Student: The target is CyaY, a bacterial iron-sulfur cluster assembly protein: MEEKEFRSVADDTLFKLLERLDEIELDDADVELADGVLTVEFEDGKKLIVSRQSAASQLWLAEPGGGWHFDHSDGIWICDKRGTDLIEDLARLITEKTGVHVKLRHDS

The starting binder is a nanobody: QVQLQESGGGLVQAGGSLRLSCAASGNIVSNNFVGWYRQAPGKEREFVAGILTKAKAYADSVKGRFTISRDNAKNTVYLQMNSLKPEDTAVYYCAAAERGGSPYYWGQGTQVTVSS

Backbone model:
Amino acid sequence: MEEKEFRSVADDTLFKLLERLDEIELDDADVELADGVLTVEFEDGKKLIVSRQSAASQLWLAEPGGGWHFDHSDGIWICDKRGTDLIEDLARLITEKTGVHVKLRHDS
Amino acid sequence: QVQLQESGGGLVQAGGSLRLSCAASGNIVSNNFVGWYRQAPGKEREFVAGILTKAKAYADSVKGRFTISRDNAKNTVYLQMNSLKPEDTAVYYCAAAERGGSPYYWGQGTQVTVSS
């Protein structure tokens, strides 16, 4: 994937995540997108971070317990180690952190 | 229908600050995406910052210098611009859109000029 195309797809993904996180109205978290970095910061100061990594053509998810890397494949982002979906991984981590079930993928 | 009115522009020295306001007629600010865009002479209009209900987005070029906020009681969105640079010189437009949509209400713009 060329750098311009990667950046467009990655930034579109990050902005759609921003919109969805805002829709579900997380009371205990602040959500911000800047410079290809989507940050979800909880009241205790812990963060989930999804960042664009252009050199690798990946999105990276940083959580307190580790970091995970995702490749784009046919409109979805798949973890290169676990084969899991970025959107589902992020929703699971937020659910675990808050105790409230979170769904980040829209049903059409 | 919905009208957006920008204010707070002006001339400022590099390193200075300005606060832009976007006042809306109607209750569009509390339920929609509201963004600031800018256009310098001879360039395309570019995104600067945006706010949803609570979530915020910033262009790379303004990260850490600009802060967007909203006051739903006043139906107004603010752009606090700090550490201004000559490259920030532009007409700044407020725009509103429904979620997931392109902006479809535009203000008339306010000039920001940053001198060296």

Where do they meet?

Tutor: Along a target helix bearing Phe15, Leu18 and the acidic Glu19, Asp22 and Glu23, and a strand including Val31 and Leu33. The nanobody's CDR2 backbone pairs with that strand and hydrogen-bonds to Asp22, while CDR1 and CDR3 touch the helix. Numbering runs sequentially along each chain, without an antibody scheme. All structures and binding effects here come from computation, not measurement. Each candidate mutates the baseline, the best binder so far.

Student: Take methionine in place of Phe33 in CDR1 and lysine in place of Thr53 in CDR2. Phe33 rests on target Phe15, and Thr53 hydrogen-bonds to target Asp22.

Tutor: The pair is predicted to strengthen binding and becomes the baseline. Met33 still meets Phe15. Lys53 keeps the backbone bond to Asp22 and adds a salt bridge to target Glu25. A positive charge plausibly suits this acidic patch, though neither mutation is tested alone.

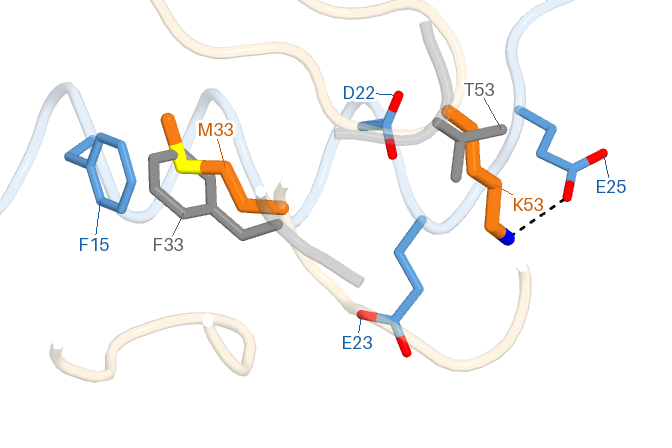
Lysine replaces Thr53 and methionine replaces Phe33 near target Phe15, Asp22 and Glu25, with old side chains gray, new ones orange and target residues blue. Throughout, dashed lines are the polar contacts of just the one model drawn; some don't hold up in repeat predictions, and the text doesn't count them.

Student: What about valine in place of Leu52 and tyrosine in place of Lys56? Leu52 lies against target Leu18, Glu19 and Asp22, and Lys56 pairs its backbone with target Val31 and Leu33.

Tutor: That gives a large predicted loss, with no reliable pose from which to read contacts. Either mutation could be disturbing how CDR2 sits.

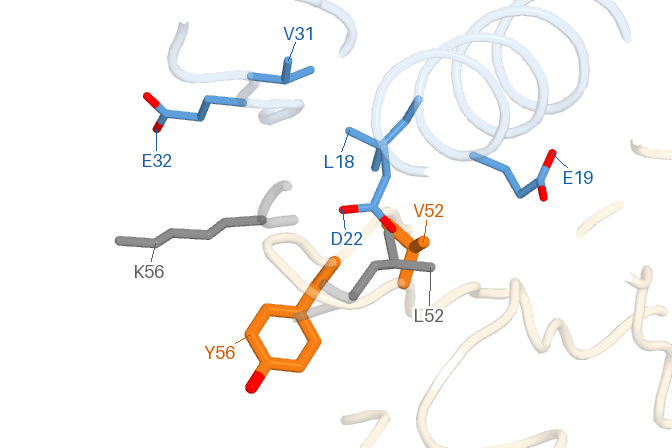
Valine replaces Leu52 and tyrosine replaces Lys56, near target Leu18, Asp22 and Val31.

Student: And phenylalanine in place of Leu52, on that same helix patch, with lysine in place of Gly100 in CDR3, whose backbone bonds to target Glu19?

Tutor: The predicted effect is strongly negative. Phe52 reaches target Phe15, Met33 loses its contact there, and Lys100 lands near target Lys16. Crowding and charge repulsion may both contribute.

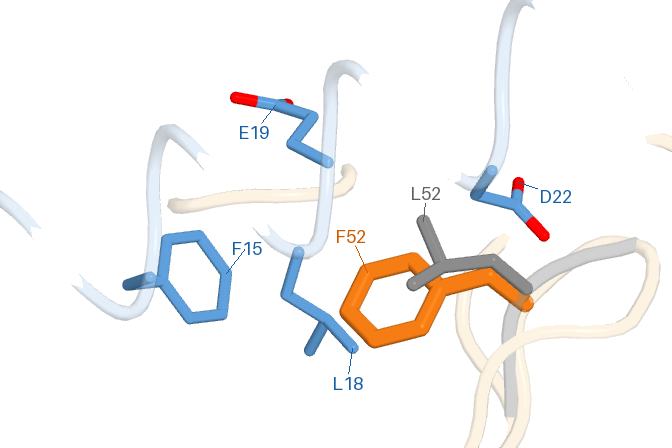
Phenylalanine replaces Leu52 beside target Phe15, Leu18, Glu19 and Asp22.

Student: Suppose we put histidine in place of Lys53 and methionine in place of Ala55. Lys53 bridges to target Glu25, Ala55 nestles against target Leu18 and Val31, and both backbones bond to Asp22.

Tutor: This is predicted to weaken binding greatly, and the complex has no dependable structure. Histidine is shorter and mostly neutral, and methionine may overfill alanine's space, but these are guesses.

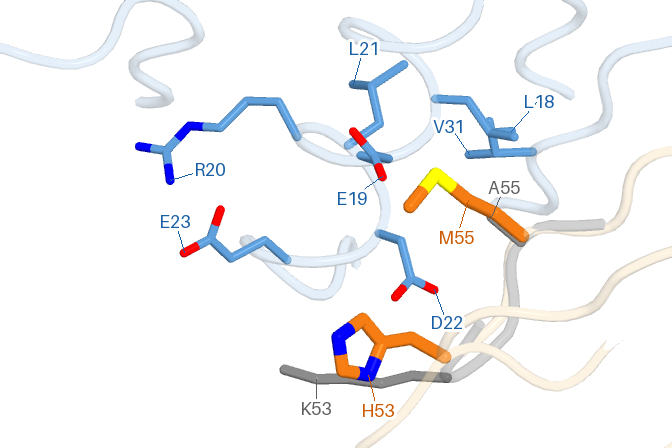
Histidine replaces Lys53 and methionine replaces Ala55 near target Leu18, Asp22 and Val31, with the variant laid onto the earlier design's pose.

Student: How about arginine in place of Lys53, the partner of Glu25, and leucine in place of Arg99? That CDR3 arginine forms a salt bridge with target Asp22 and touches Glu19 and Glu23.

Tutor: A predicted loss. Arg53 preserves the Glu25 bridge, but Leu99 finds no stable partner, and binder Asp60 loses a bond to target Asp35. The missing Asp22 bridge is a possible cause.

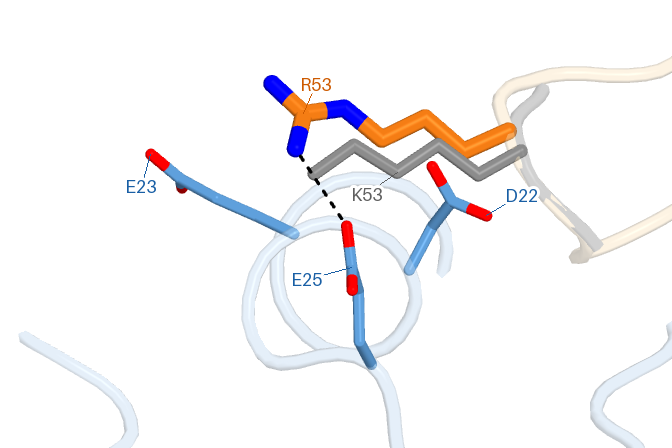
Arginine replaces Lys53 beside target Asp22, Glu23 and Glu25.

Student: Then leucine in place of Arg99 alone, with those same acidic neighbors?

Tutor: The predicted effect is negative again. Leu99 only grazes target Glu19, so in this loop it seems to give up arginine's contacts for little in return.

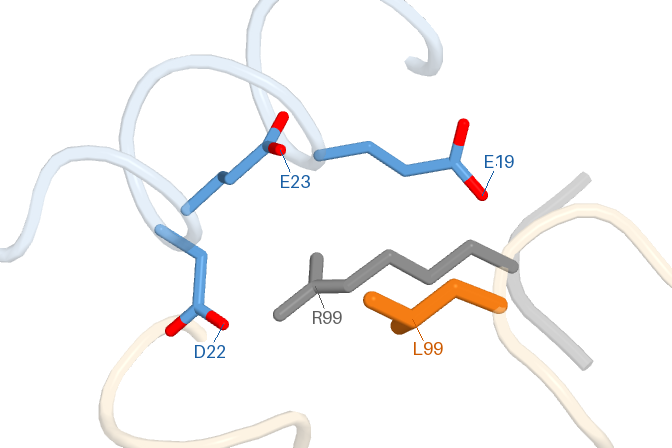
Leucine replaces Arg99 near target Glu19, Asp22 and Glu23.

Student: What of asparagine in place of Leu52 and glycine in place of Arg99? Both old residues touch target Glu19 and Asp22, and Leu52 also covers Leu18.

Tutor: The predicted loss is large, and no trustworthy pose emerges. Removing a hydrophobic contact and a salt bridge together may leave too little hold on the helix.

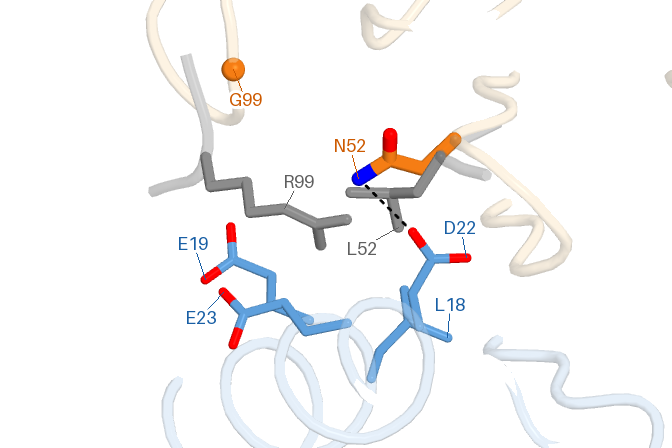
Asparagine replaces Leu52 and glycine replaces Arg99, near target Leu18, Glu19, Asp22 and Glu23.

Student: Consider leucine in place of Arg99, the partner of Asp22, with valine in place of Pro103, a CDR3 residue with no lasting target contact.

Tutor: A predicted gain, and both mutations enter the baseline. Leu99 now lies on target Phe15 and Leu18, and Lys53 gains a bond to the backbone of target Glu23. Met33 leaves Phe15, and Asp60 and Gly100 each lose a hydrogen bond. Since Leu99 alone is unfavorable, Val103 makes the difference despite having no stable contact itself. Perhaps removing proline lets the loop carry leucine onto the hydrophobic patch.

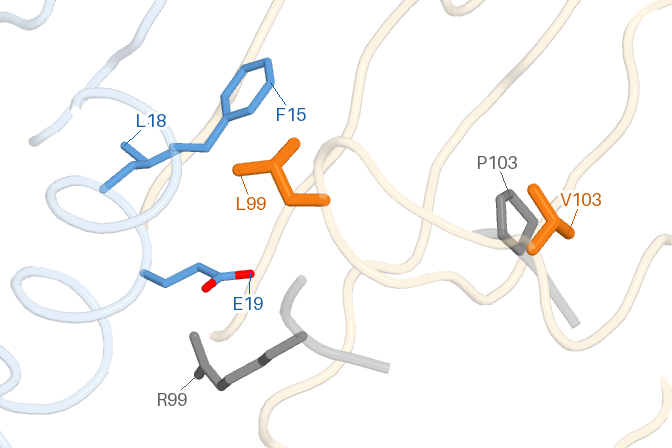
Leucine replaces Arg99 and valine replaces Pro103, with target Phe15, Leu18 and Glu19 drawn and the old binder laid onto the new pose.

Student: What happens with glutamine in place of Ala57? This CDR2 alanine just brushes target Leu18 and Leu33.

Tutor: It is predicted to weaken binding. Gln57 reaches target Phe15 and Leu33, but Leu52 comes off Leu18 and Leu99 off Phe15. The new contacts apparently cost more than they supply.

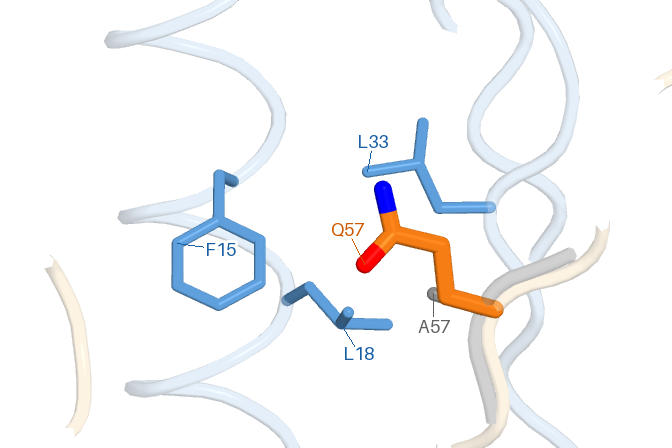
Glutamine replaces Ala57 among target Phe15, Leu18 and Leu33.

Student: And tyrosine in place of Leu99, which now sits on target Phe15 and Leu18?

Tutor: The predicted effect is negative. Tyr99 instead hydrogen-bonds to target Asp22 and touches Glu23. A few contacts appear elsewhere, but they seem not to repay leucine's hydrophobic packing.

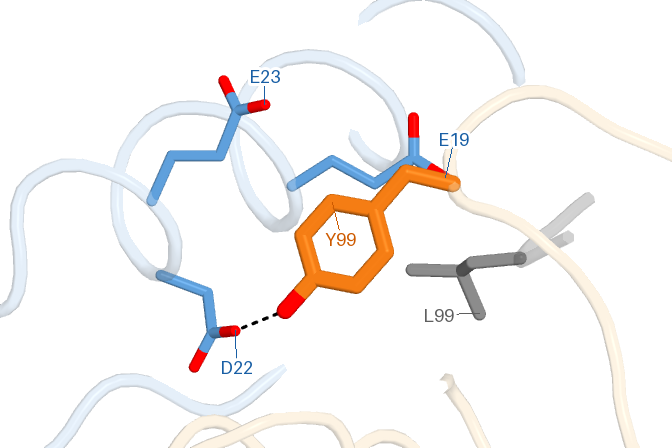
Tyrosine replaces Leu99 near target Glu19, Asp22 and Glu23, with the old binder laid onto the new pose.

Student: Try arginine in place of Ala97 and glycine in place of Ser102, two CDR3 residues without persistent target contacts.

Tutor: That brings a predicted loss. Arg97 and Met33 meet target Phe15, while Leu99 shifts from it toward Glu19. Displacing the leucine may be the cost.

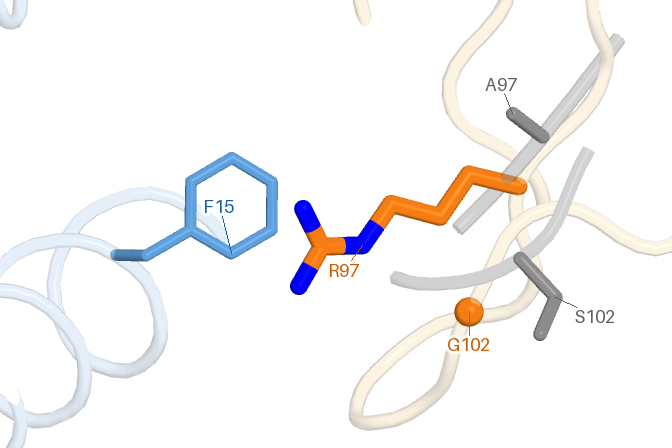
Arginine replaces Ala97 and glycine replaces Ser102, with target Phe15 drawn.

Student: What about valine in place of Leu52, against the target helix, with arginine in place of Lys56, paired with the target strand?

Tutor: Binding is predicted to weaken sharply. Arg56 keeps the backbone bonds to Val31 and Leu33, but Val52 retains only Asp22, losing Leu18 and Glu19. Valine's shorter reach is the likelier cause, though it isn't isolated.

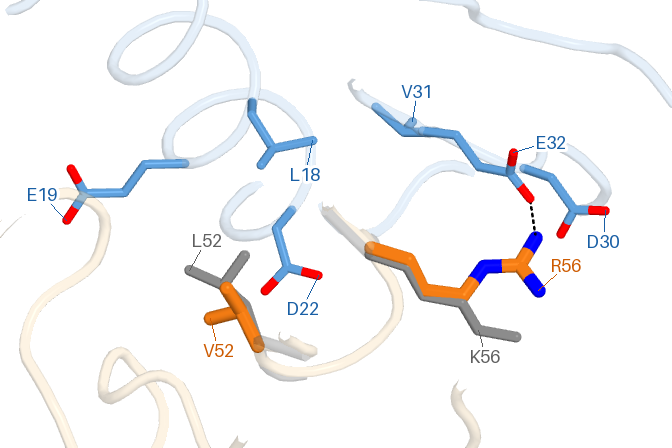
Valine replaces Leu52 and arginine replaces Lys56, near target Leu18, Glu19, Asp22 and Val31.

Student: Now glutamine in place of Ala57, which skims target Leu18 and Leu33, plus serine in place of Gly101, which has no regular contact in CDR3?

Tutor: A large predicted loss. Gln57 again meets Phe15 and Leu33, Leu99 leaves Phe15, and Lys53 loses its bond to Glu23. Ser101 gains no partner. The drop exceeds that for glutamine alone, so the loop may need glycine's flexibility here.

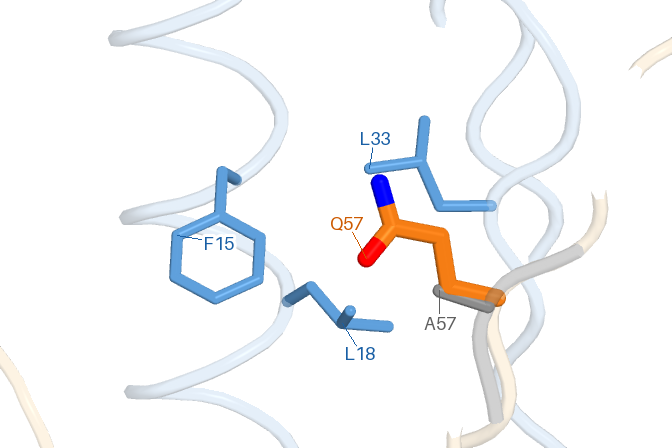
Glutamine replaces Ala57 beside target Phe15, Leu18 and Leu33.

Student: And the same glutamine in place of Ala57, with arginine in place of Gly100, which has only a faint contact with target Phe15?

Tutor: These are predicted to strengthen binding, and both join the baseline. Arg100 forms a salt bridge with target Asp12 and lies against Phe15, while Gln57 touches Phe15 and Leu33. Because glutamine alone is unfavorable, the arginine probably drives the gain. Unlike the earlier Lys100, in a different background, it finds an acidic partner.

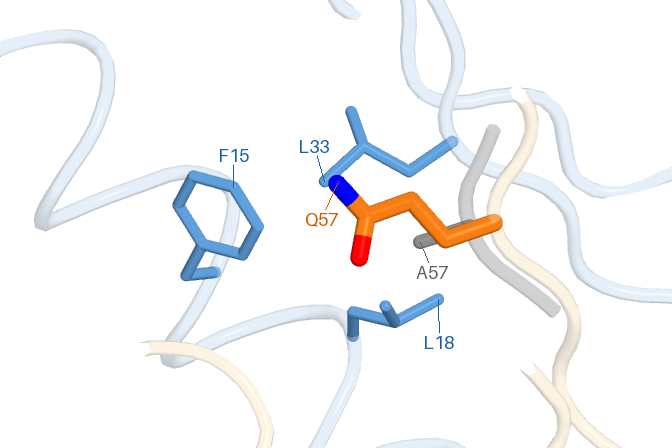
Glutamine replaces Ala57, with target Phe15, Leu18 and Leu33 around it.

Student: What about arginine in place of Ala97 and aspartate in place of Glu98? Neither CDR3 residue holds the target.

Tutor: The predicted effect is strongly negative. The new residues make no stable contacts either, yet Leu99 and Arg100 both leave Phe15, and the Asp12 bridge disappears. That suggests a change in loop shape.

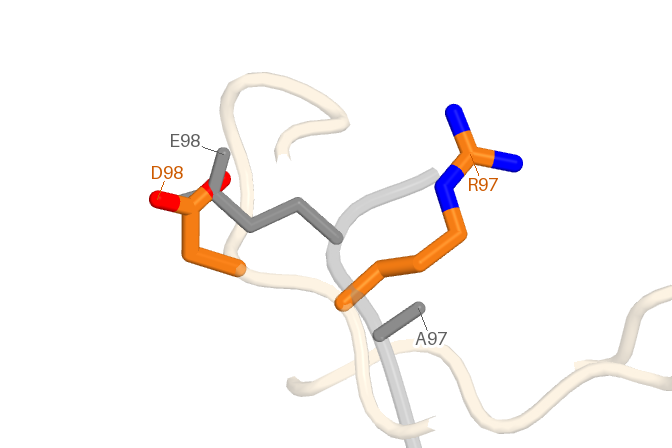
Arginine replaces Ala97 and aspartate replaces Glu98, with no target residue close enough to draw.

Student: And aspartate in place of Glu98 with glycine in place of Ser102, both also lacking stable contacts?

Tutor: Here the predicted loss is large too. Neither engages the target, and Leu99 slips off Phe15. The contacts alone don't explain a drop this size.

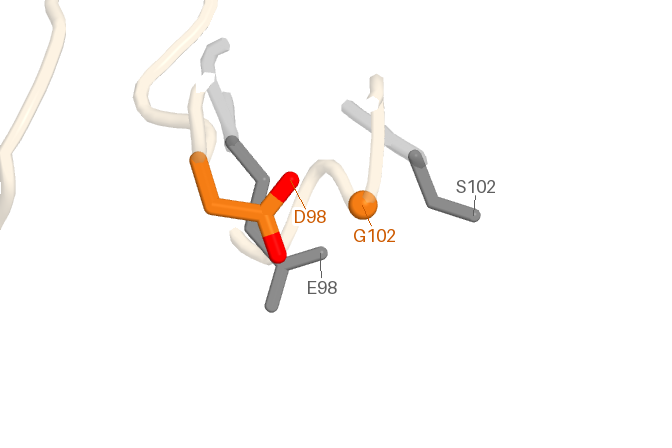
Aspartate replaces Glu98 and glycine replaces Ser102, with no target residue near enough to show.

Student: What about phenylalanine in place of Gln57, which rests on target Phe15 and Leu33?

Tutor: That is a predicted gain, and it is kept. Phe57 has the same two partners, so an aromatic ring probably suits these nonpolar side chains better than a polar amide does.

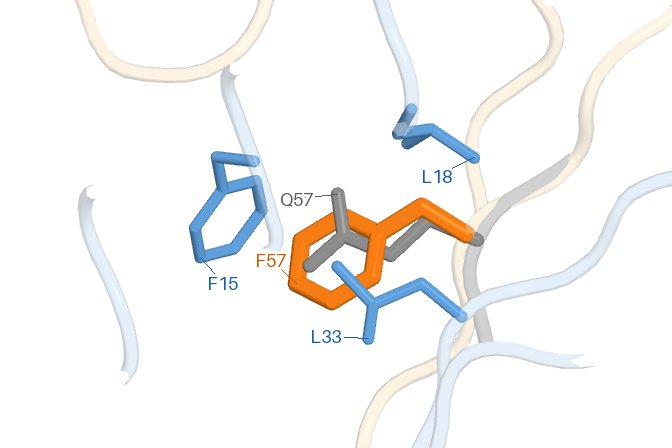
Phenylalanine replaces Gln57 among target Phe15, Leu18 and Leu33.

Student: Which design is best overall?

Tutor: That one, carrying Met33, Lys53, Phe57, Leu99, Arg100 and Val103. Its modelled interface is confident, and its predicted binding is far stronger than at the start.

Its sequence is: QVQLQESGGGLVQAGGSLRLSCAASGNIVSNNMVGWYRQAPGKEREFVAGILKKAKFYADSVKGRFTISRDNAKNTVYLQMNSLKPEDTAVYYCAAAELRGSVYYWGQGTQVTVSS

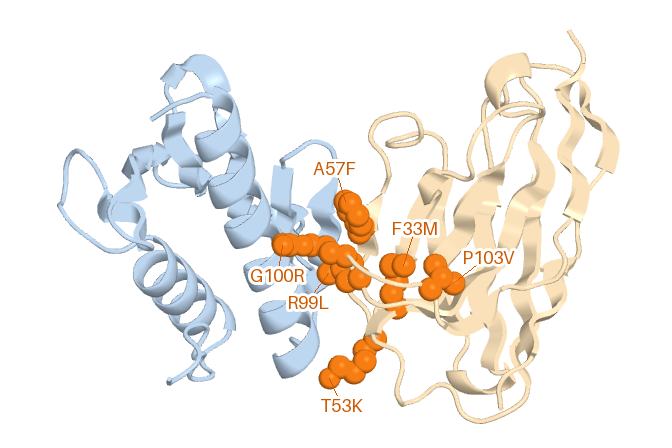
The final complex shows the target in pale blue and the binder in pale orange, with side chains that differ from the start as orange spheres.

Student: So what does this target want from a binder?

Tutor: The predictions favor a CDR2 whose backbone bonds to target Asp22 through positions 53 to 55 and pairs with the target strand through 56 and 58. They favor hydrophobic side chains over target Phe15, Leu18 and Leu33: leucine at binder position 52, phenylalanine at 57, and leucine at 99 when accompanied by valine at 103. At the acidic edges they favor positive charges, with Lys53 reaching target Glu25 and Arg100 reaching target Asp12.

They argue against replacing Leu52, enlarging Ala55, or altering Ala97, Glu98, Gly101 and Ser102, although all those mutations come in pairs, so individual blame is uncertain. Even CDR3 residues that never touch the target appear to matter, probably by positioning those that do.